# Mutating a nanobody against a MerR regulator

The target is a DNA-binding transcriptional MerR regulator from Actinomycetes, or possibly one domain of it.

Target sequence: MKSTGEMSIGEIAERFGLATHVLRHWESMGLLSPARAEGRWRVYGEGDVYRVAIILRARDAGLSLERIREMVTAQDPAVRAEVLQGQLSELRARLARIQASIDLLECALSCDHDDFTQCAHFQADLAERVSGIGWSAVQ

Starting nanobody, numbered sequentially along the chain: QVQLVESGGGLVQSGDSLRLSCTASGRTSSIIIIGWYRQAPGKRRELVADIIFNDRTNYADSVKGRFTISRDNTKDTVYLQMNSLKPEDTAVYYCNALILFDPKSYWGKGTQVTVSS

The two are predicted to dock like this:
């Protein structure tokens, strides 16, 4: 039995549903720094579990591995803030697009016309979008 | 800052079932891993089961097939359904959470589970 909390690369990969080469890649990028047992074995502890969880959580929020590396390796707090602010802005833009789509569908569903494209709410909503948002923003 | 409160422990016979609950409060949206550890007398604390923020679950080999971890996000509560209990499952069961950007992990006070033959 290993020391309390120590895991092989296979064990930590299994815990997070990752392939072992993903963890080796993250190590090569400087995102992970697992200890080495005598010989050649990578050993992962509780701090490594926490780090993998953070990387996955940041990926889930839409950050690239490069931006995560910049955030976790930067000495200047302003760099971290810039990375986070950029992603926050992106997510807020996406949220606005999702909400607009929800509003459009709700309008179509509650419209009392047989052809919802004739609905006043739909026409007004479409006009607002065209005047304020370019085609790339509609994506 | 997260507070964790366990409940549901008790004394049961071998083969019985128990369901543990852990209710989280405070900054619960920052939880990235939450789960259960146990510590038997004279033994080290060991992971039993946990859930990651993306709902992936993990189990110790000794409990696979017998224990099920689940959560109810509307109540900030994590459950451990323990079936086919054995005397070797006797331990204090602790809820544990890791939260985003806080290196300190958070622990409940624990709940005793005792399984008699």
């Amino acid at each position: 039995m290993k020391s309390t909390g120590e895991m092989s690369i296979g064990e930590i990969a299994e815990r997070f549903g990752l392939a072992t080469h993903v963890l080796r890649h993250w190590e090569s990028m400087g995102l992970l720094s697992p200890a080495r047992a005598e010989g050649r074995w990578r050993v992962y502890g509780e701090g490594d579990v926490y780090r993998v969880a953070i990387i996955l959580r940041a990926r889930d929020a839409g950050l690239s591995l490069e931006r995560i590396r910049e955030m976790v390796t930067a000495q200047d707090p302003a760099v971290r803030a810039e990375v986070l602010q950029g992603q926050l802005s992106e997510l807020r833009a996406r949220l606005a697009r999702i909400q607009a789509s929800i509003d459009l569908l709700e309008c179509a569903l509650s419209c009392d016309h047989d052809d919802f494209t004739q609905c006043a709410h739909f026409q007004a909503d479409l006009a607002e979008r065209v005047s304020g948002i370019g085609w790339s923003a509609v994506q | 800052q997260v507070q964790l409160v366990e409940s549901g422990g008790g004394l049961v016979q071998s083969g019985d079932s128990l369901r543990l609950s852990c209710t989280a409060s405070g900054r619960t949206s920052s939880i990235i891993i939450i789960g259960w550890y146990r510590q038997a007398p004279g033994k080290r604390r060991e992971l039993v089961a946990d859930i990651i923020f993306n709902d992936r679950t993990n189990y110790a080999d000794s409990v696979k097939g017998r224990f099920t971890i689940s959560r109810d996000n509307t109540k900030d509560t994590v459950y451990l359904q323990m079936n086919s209990l054995k005397p070797e499952d006797t331990a204090v069961y602790y809820c544990n959470a890791l939260i985003l950007f806080d290196p300190k992990s958070y622990w409940g006070k624990g709940t005793q589970v005792t399984v008699s033959s």

Every structure and every change in binding described here comes from prediction, not from measurement.

## 1. What does N58Y do in the binder's CDR2?

N58Y scores about level with the starting design, which remains the running best. Asn58 lies against the target's Arg15 and hydrogen-bonds to its backbone. Tyrosine keeps the contact but gives up the bond, so its broad ring may repay roughly what is lost.

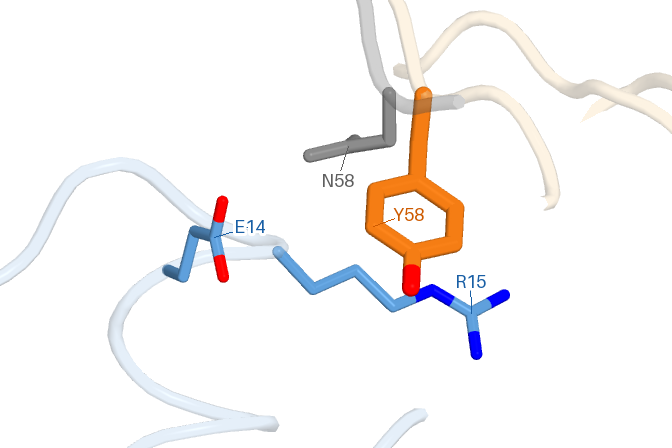
N58Y beside the target's Glu14 and Arg15, with the old side chain in gray, the new one in orange and target residues in blue. Each close-up shows one of several predicted models, with close polar atoms joined by dashes; a bond that most other predictions lack is treated as absent in the text.

## 2. How does I33V fare in CDR1?

I33V is predicted to destabilize the complex and is dropped. Ile33 rests against the target's Phe16 and Ala53, both nonpolar residues in helices. Valine, one carbon shorter, loses Phe16 and only grazes Ala53. This position seems to need reach as well as hydrophobic character.

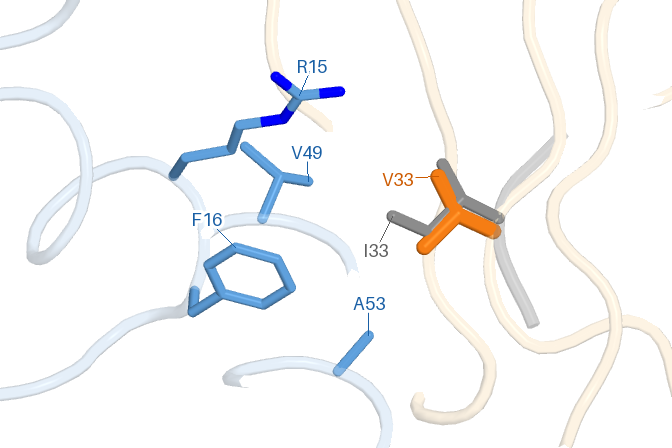
I33V with the target's Arg15, Phe16, Val49 and Ala53.

## 3. What follows from P103I in CDR3?

The calculation sees little difference with P103I, so the running best stands. Proline and isoleucine both just brush the target's Tyr50, while the binder's Ile32 loses contact with that ring in the mutant. Position 103 appears too peripheral here for a larger side chain to pay.

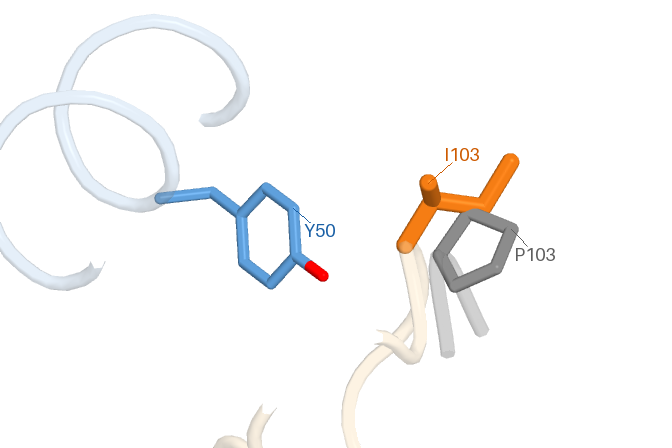
P103I near the target's Tyr50.

## 4. What happens when N58L and D102L come together?

N58L with D102L scores far below the running best, and neither is kept. In CDR2, Leu58 still meets the target's Arg15 but cannot hydrogen-bond to its backbone. In CDR3, Asp102 had a backbone hydrogen bond to the target's Tyr50, which Leu102 merely skims.

Elsewhere, the binder's Ile32 leaves Tyr50, its Ile33 leaves the target's Ala53, and its Arg56 loses a bond to the backbone of the target's Glu14. The interface seems to loosen broadly, though this trial cannot divide the blame between the mutations.

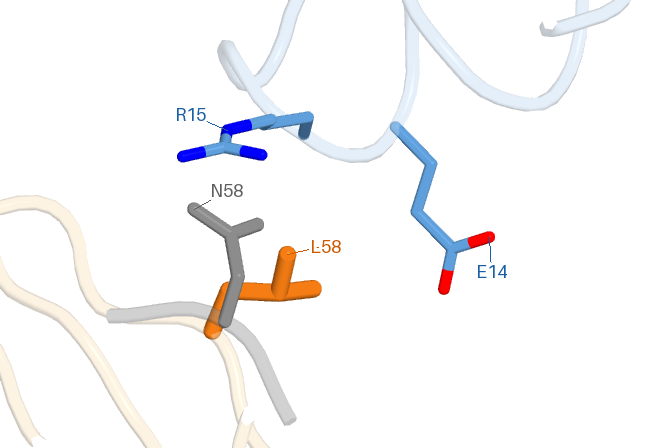
N58L with the target's Glu14 and Arg15.

## 5. What is the effect of I52T in CDR2?

I52T is expected to hurt binding and is set aside. Threonine touches the target's Phe16 as isoleucine does, but the binder's Arg56 and Asn58 both lose their hydrogen bonds to the backbone of the target's Arg15. The larger, nonpolar isoleucine may suit the aromatic ring better and hold the neighboring loop residues in place.

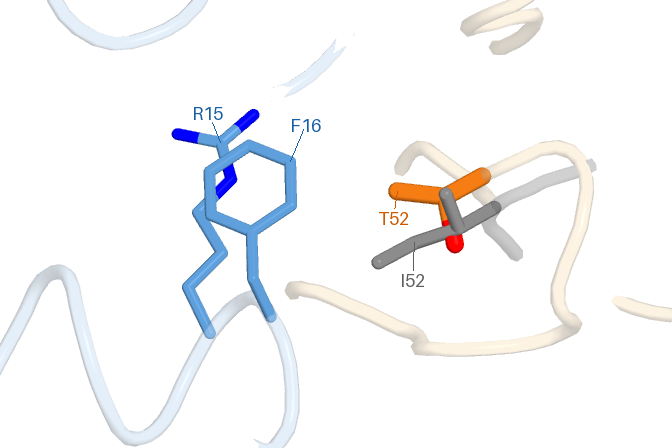
I52T beside the target's Arg15 and Phe16.

## 6. How does the complex respond to R56N in CDR2?

The calculation disfavors R56N, so arginine stays. The binder's Arg56 lies along the target's Phe16 and Gly17, where a helix gives way to a loop, and hydrogen-bonds to the backbone of Glu14 and Arg15. Asparagine retains only the bond to Arg15. Helix ends offer exposed carbonyl oxygens, which a long, positively charged donor is probably better able to serve.

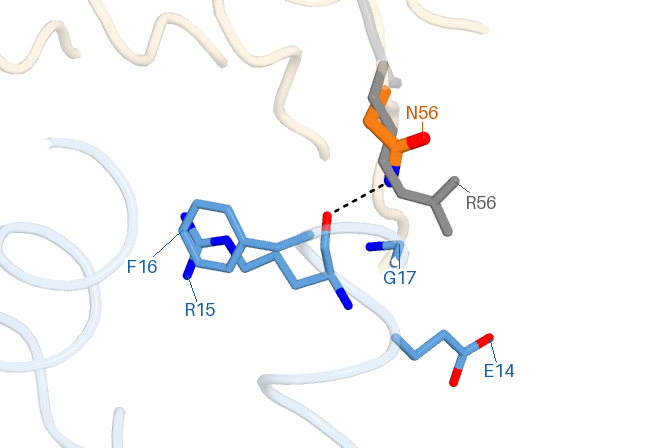
R56N with the target's Glu14, Arg15, Phe16 and Gly17.

## 7. What comes of pairing F53N with N58Q in CDR2?

Together, F53N and N58Q are strongly disfavored and are discarded. The binder's Phe53 had covered the target's Leu56, Arg57 and Asp60, while Asn58 bonded to the backbone of the target's Arg15. The mutant cannot be placed reliably on the target, so its contacts are unknown. Replacing a large ring with a small amide is a plausible cause, but the two mutations are not separated here.

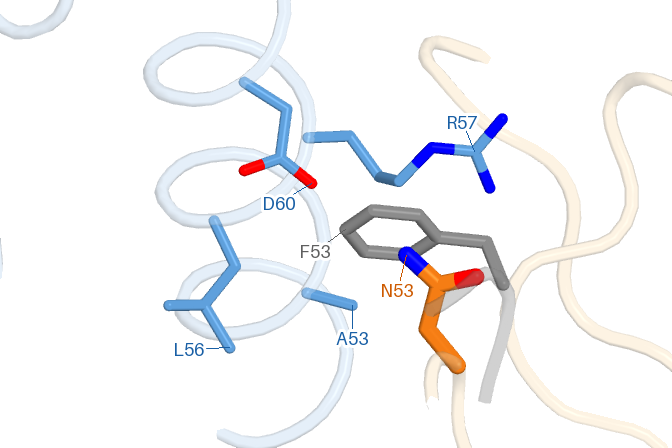
F53N with the target's Ala53, Leu56, Arg57 and Asp60.

## 8. Where does I32E in CDR1 leave the design?

I32E is predicted to destabilize the complex severely and is not kept. Ile32 nestles against the target's Tyr50, Ala53 and Arg57, and with glutamate no trustworthy binding arrangement emerges. One might expect an acid to pair with Arg57, but burying a charge on this largely nonpolar helix face probably costs more than such a pair could return.

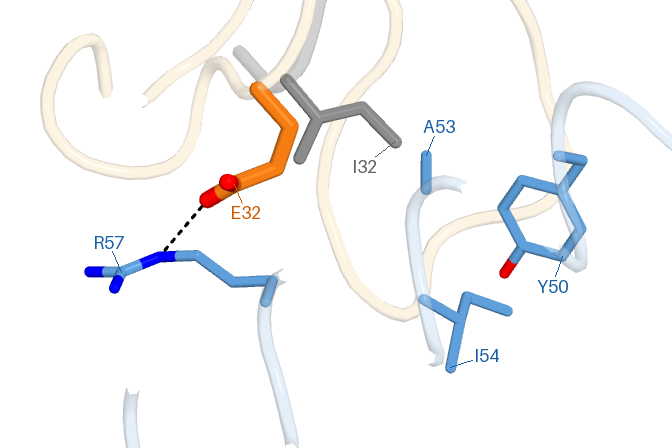
I32E with the target's Tyr50, Ala53, Ile54 and Arg57.

## 9. How does N58V compare with the running best?

N58V scores below it and goes no further. Like tyrosine and leucine at this CDR2 position, valine touches the target's Arg15 without bonding to its backbone. Unlike tyrosine, it has no broad ring, which may be why the loss goes uncompensated.

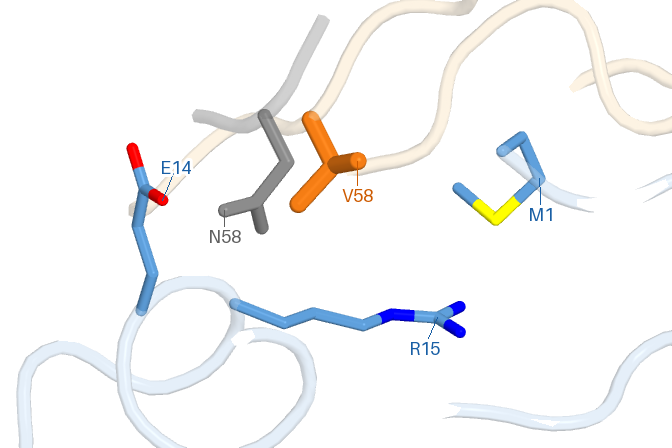
N58V with the target's Met1, Glu14 and Arg15.

## 10. What does F53M do in CDR2?

F53M is expected to hurt binding greatly, so Phe53 remains. Its ring spans the target's Leu56, Arg57 and Asp60, whereas the methionine variant yields no dependable model of the complex. Methionine is hydrophobic but narrow and flexible, so nonpolar character alone seems insufficient.

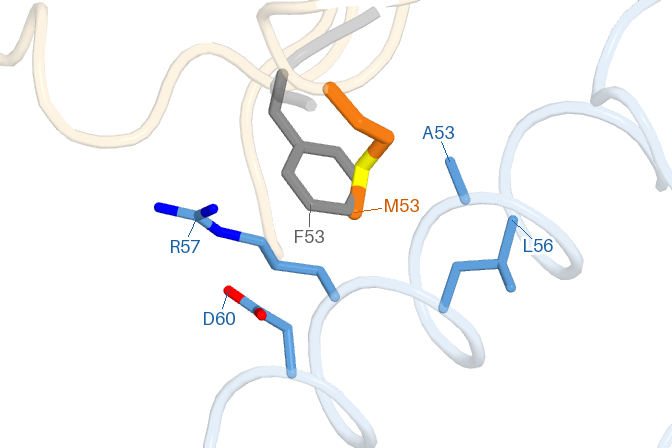
F53M with the target's Ala53, Leu56, Arg57 and Asp60.

## 11. And what does F53Y do there?

F53Y is disfavored by the calculation, though less severely than F53M, and is dropped. Tyrosine preserves the contacts with the target's Leu56, Arg57 and Asp60, and adds hydrogen bonds to the Leu56 backbone and to Asp60. These contacts do not explain the decline. Perhaps stripping water from the hydroxyl costs more than the new bonds provide.

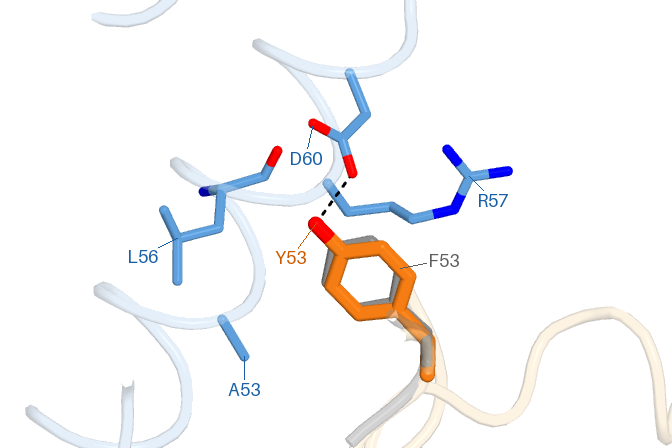
F53Y with the target's Ala53, Leu56, Arg57 and Asp60.

## 12. How does F53L fare at the same site?

F53L scores far below the running best and is rejected. Phenylalanine's fit against the target's Leu56, Arg57 and Asp60 again gives way to a complex too uncertain to interpret. Among the residues tried here, only the aromatic ones support a credible placement, suggesting that this patch calls for a flat ring.

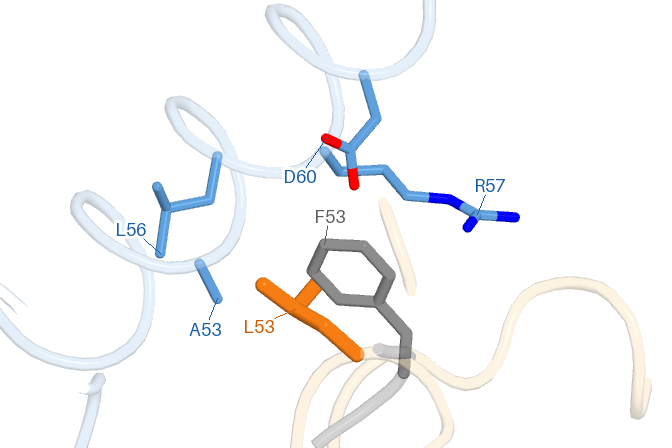
F53L with the target's Ala53, Leu56, Arg57 and Asp60.

## 13. What does L98Y change in CDR3?

L98Y is predicted to stabilize the complex, and this design becomes the running best. Leu98 hardly reaches the target's Tyr50. Tyrosine settles against both Val49 and Tyr50 and hydrogen-bonds to Glu46 on the same helix. The ring appears to fill underused space while its hydroxyl finds a partner, enough to outweigh the loss of the bond from the binder's Asn58 to the target's Arg15 backbone.

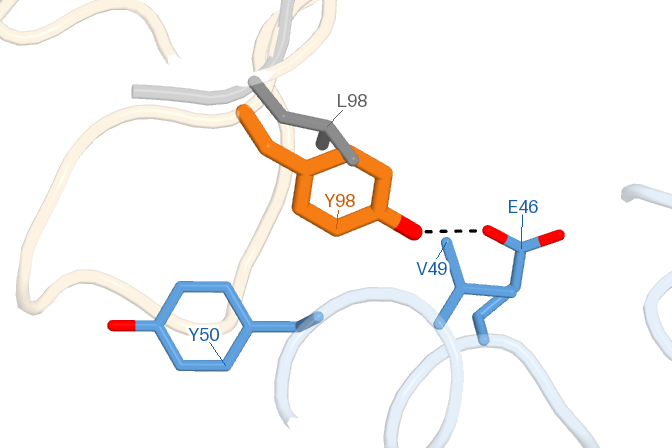
L98Y with the target's Glu46, Val49 and Tyr50.

## 14. What happens when D102L is added to the Tyr98 design?

D102L is expected to hurt binding, so Asp102 stays in CDR3. The backbone hydrogen bond to the target's Tyr50 survives this time. However, the binder's Ile32 loses the target's Ile54, and its Pro103 loses Tyr50, both contacts present in the running best. Aspartate may therefore matter indirectly, by helping to shape the loop.

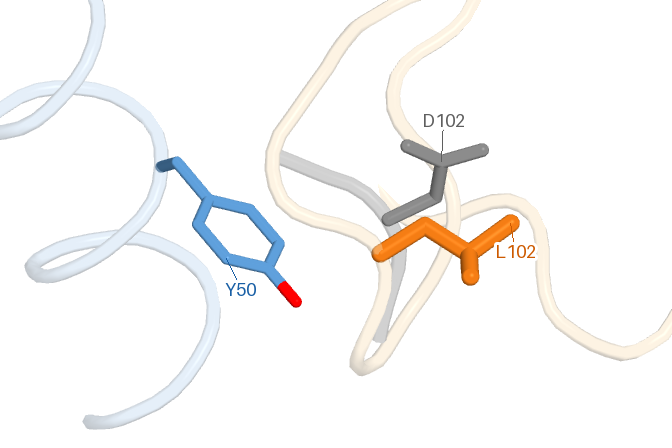
D102L near the target's Tyr50.

## 15. What do I32S and F101V do as a pair?

I32S with F101V scores below the running best, and both are dropped. In CDR1, Ser32 keeps the target's Ala53, Ile54 and Arg57 but loses Tyr50. In CDR3, Val101 keeps the target's Leu84 but loses Phe101's contact with Arg80 and its backbone bond to Tyr50.

The binder also shifts. Its Ile33 trades the target's Phe16 for Tyr50, and its Asp102 and Pro103 let go of Tyr50. New hydrogen bonds, from the binder's Ser29 backbone to the target's Arg57 and from its Tyr37 to the target's Glu46, apparently fall short of compensating. Either smaller side chain, or both, could be responsible.

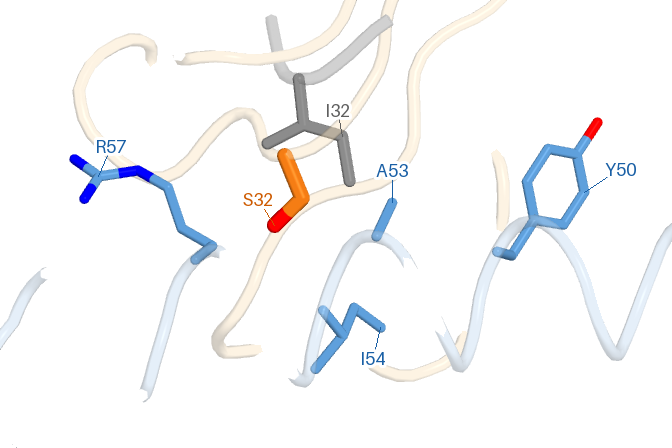
I32S with the target's Tyr50, Ala53, Ile54 and Arg57.

## 16. What does N58Y do with Tyr98 in place?

N58Y is now favored by the calculation and joins L98Y in the running best. In this background Asn58 touches the target's Arg15 without a hydrogen bond, and tyrosine extends the contact to Glu14. In trial 1 the same mutation had a bond to sacrifice and came out even. Here it seems to add surface without that cost, showing how a mutation's value can depend on the rest of the design.

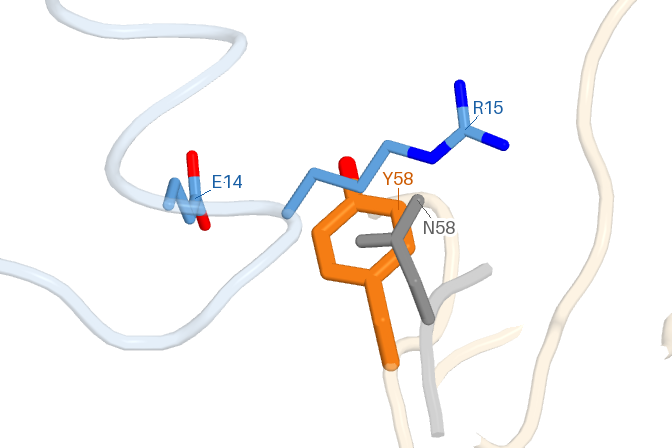
N58Y with the target's Glu14 and Arg15.

## 17. How does Y58I compare in CDR2?

Y58I is predicted to destabilize the complex, so tyrosine is retained. Isoleucine touches the same target residues, Glu14 and Arg15, so the contacts alone do not account for the difference. A flat ring may lie better along those long side chains than a branched aliphatic group does, which would also fit the valine and leucine trials.

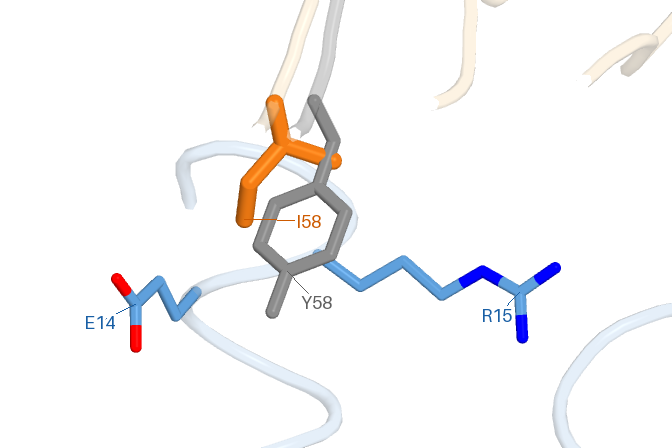
Y58I with the target's Glu14 and Arg15.

## 18. What results from combining I33L with L100Y?

I33L with L100Y scores above the running best, and both are carried forward. In CDR1, Leu33 keeps the target's Phe16 but leaves Ala53. In CDR3, Leu100 had only light contact with the target's Tyr50, Ile54 and Arg57, whereas Tyr100 presses against Ile54 and Arg57 and hydrogen-bonds to the latter.

Elsewhere, the binder's Tyr37 reaches the target's Thr4, and its Ile52 reaches Ala53. The binder's Arg56 gains a bond to the target's Arg15 backbone but leaves Gly17, while Ile32 and Asp102 lose their hold on the target's Tyr50. Tyr100 offers a tempting explanation for the gain, but neither mutation is tested alone.

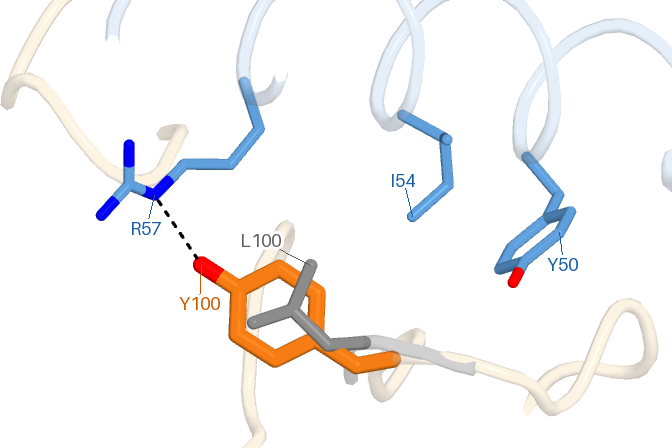
L100Y with the target's Tyr50, Ile54 and Arg57.

## The resulting design

The best design overall carries I33L, N58Y, L98Y and L100Y. It scores far above the start, and its interface is predicted with confidence.

Final sequence: QVQLVESGGGLVQSGDSLRLSCTASGRTSSIILIGWYRQAPGKRRELVADIIFNDRTYYADSVKGRFTISRDNTKDTVYLQMNSLKPEDTAVYYCNAYIYFDPKSYWGKGTQVTVSS

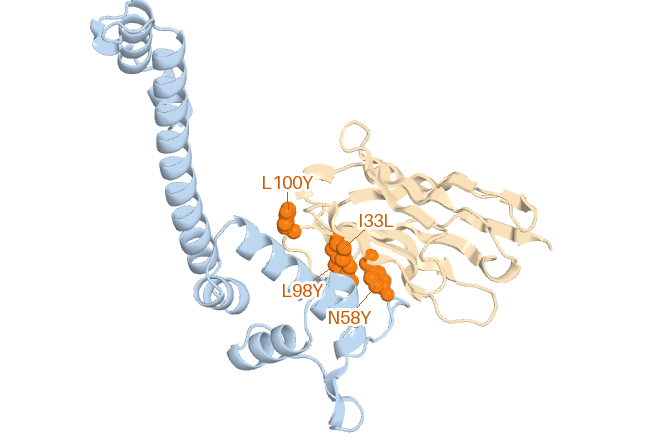
The whole final complex, with the target in pale blue, the binder in pale orange and the side chains that differ from the start as orange spheres.

## What this target wants from a binder

Along the target's helical surface from Glu46 to Asp60, the predictions favor aromatic and nonpolar side chains. The binder's Phe53 covers Leu56, Arg57 and Asp60, and no tested replacement matches it. Its Ile32 sits against Ala53, Ile54 and Arg57. Tyrosine suits binder position 98, beside Glu46, Val49 and Tyr50, and probably position 100, beside Ile54 and Arg57, although that evidence is shared with I33L.

Around the target's Glu14, Arg15 and Phe16, they favor a mixed surface. Isoleucine or leucine at binder position 33 and isoleucine at 52 meet Phe16, Arg56 bonds to the target's backbone, and Tyr58 lies along Glu14 and Arg15 once Tyr98 is present. The binder's Asp50 and Lys64 form modeled salt bridges with Arg15 and Glu14 respectively, though neither is tested by mutation.

The calculations argue against a non-aromatic residue at binder position 53, a negative charge at 32, shorter side chains at 33, 52 or 56, branched aliphatic residues at 58, and leucine in place of Asp102. They also caution against judging a design by its hydrogen bonds alone: tyrosine forms new ones at both 53 and 98, yet is predicted to help only at 98.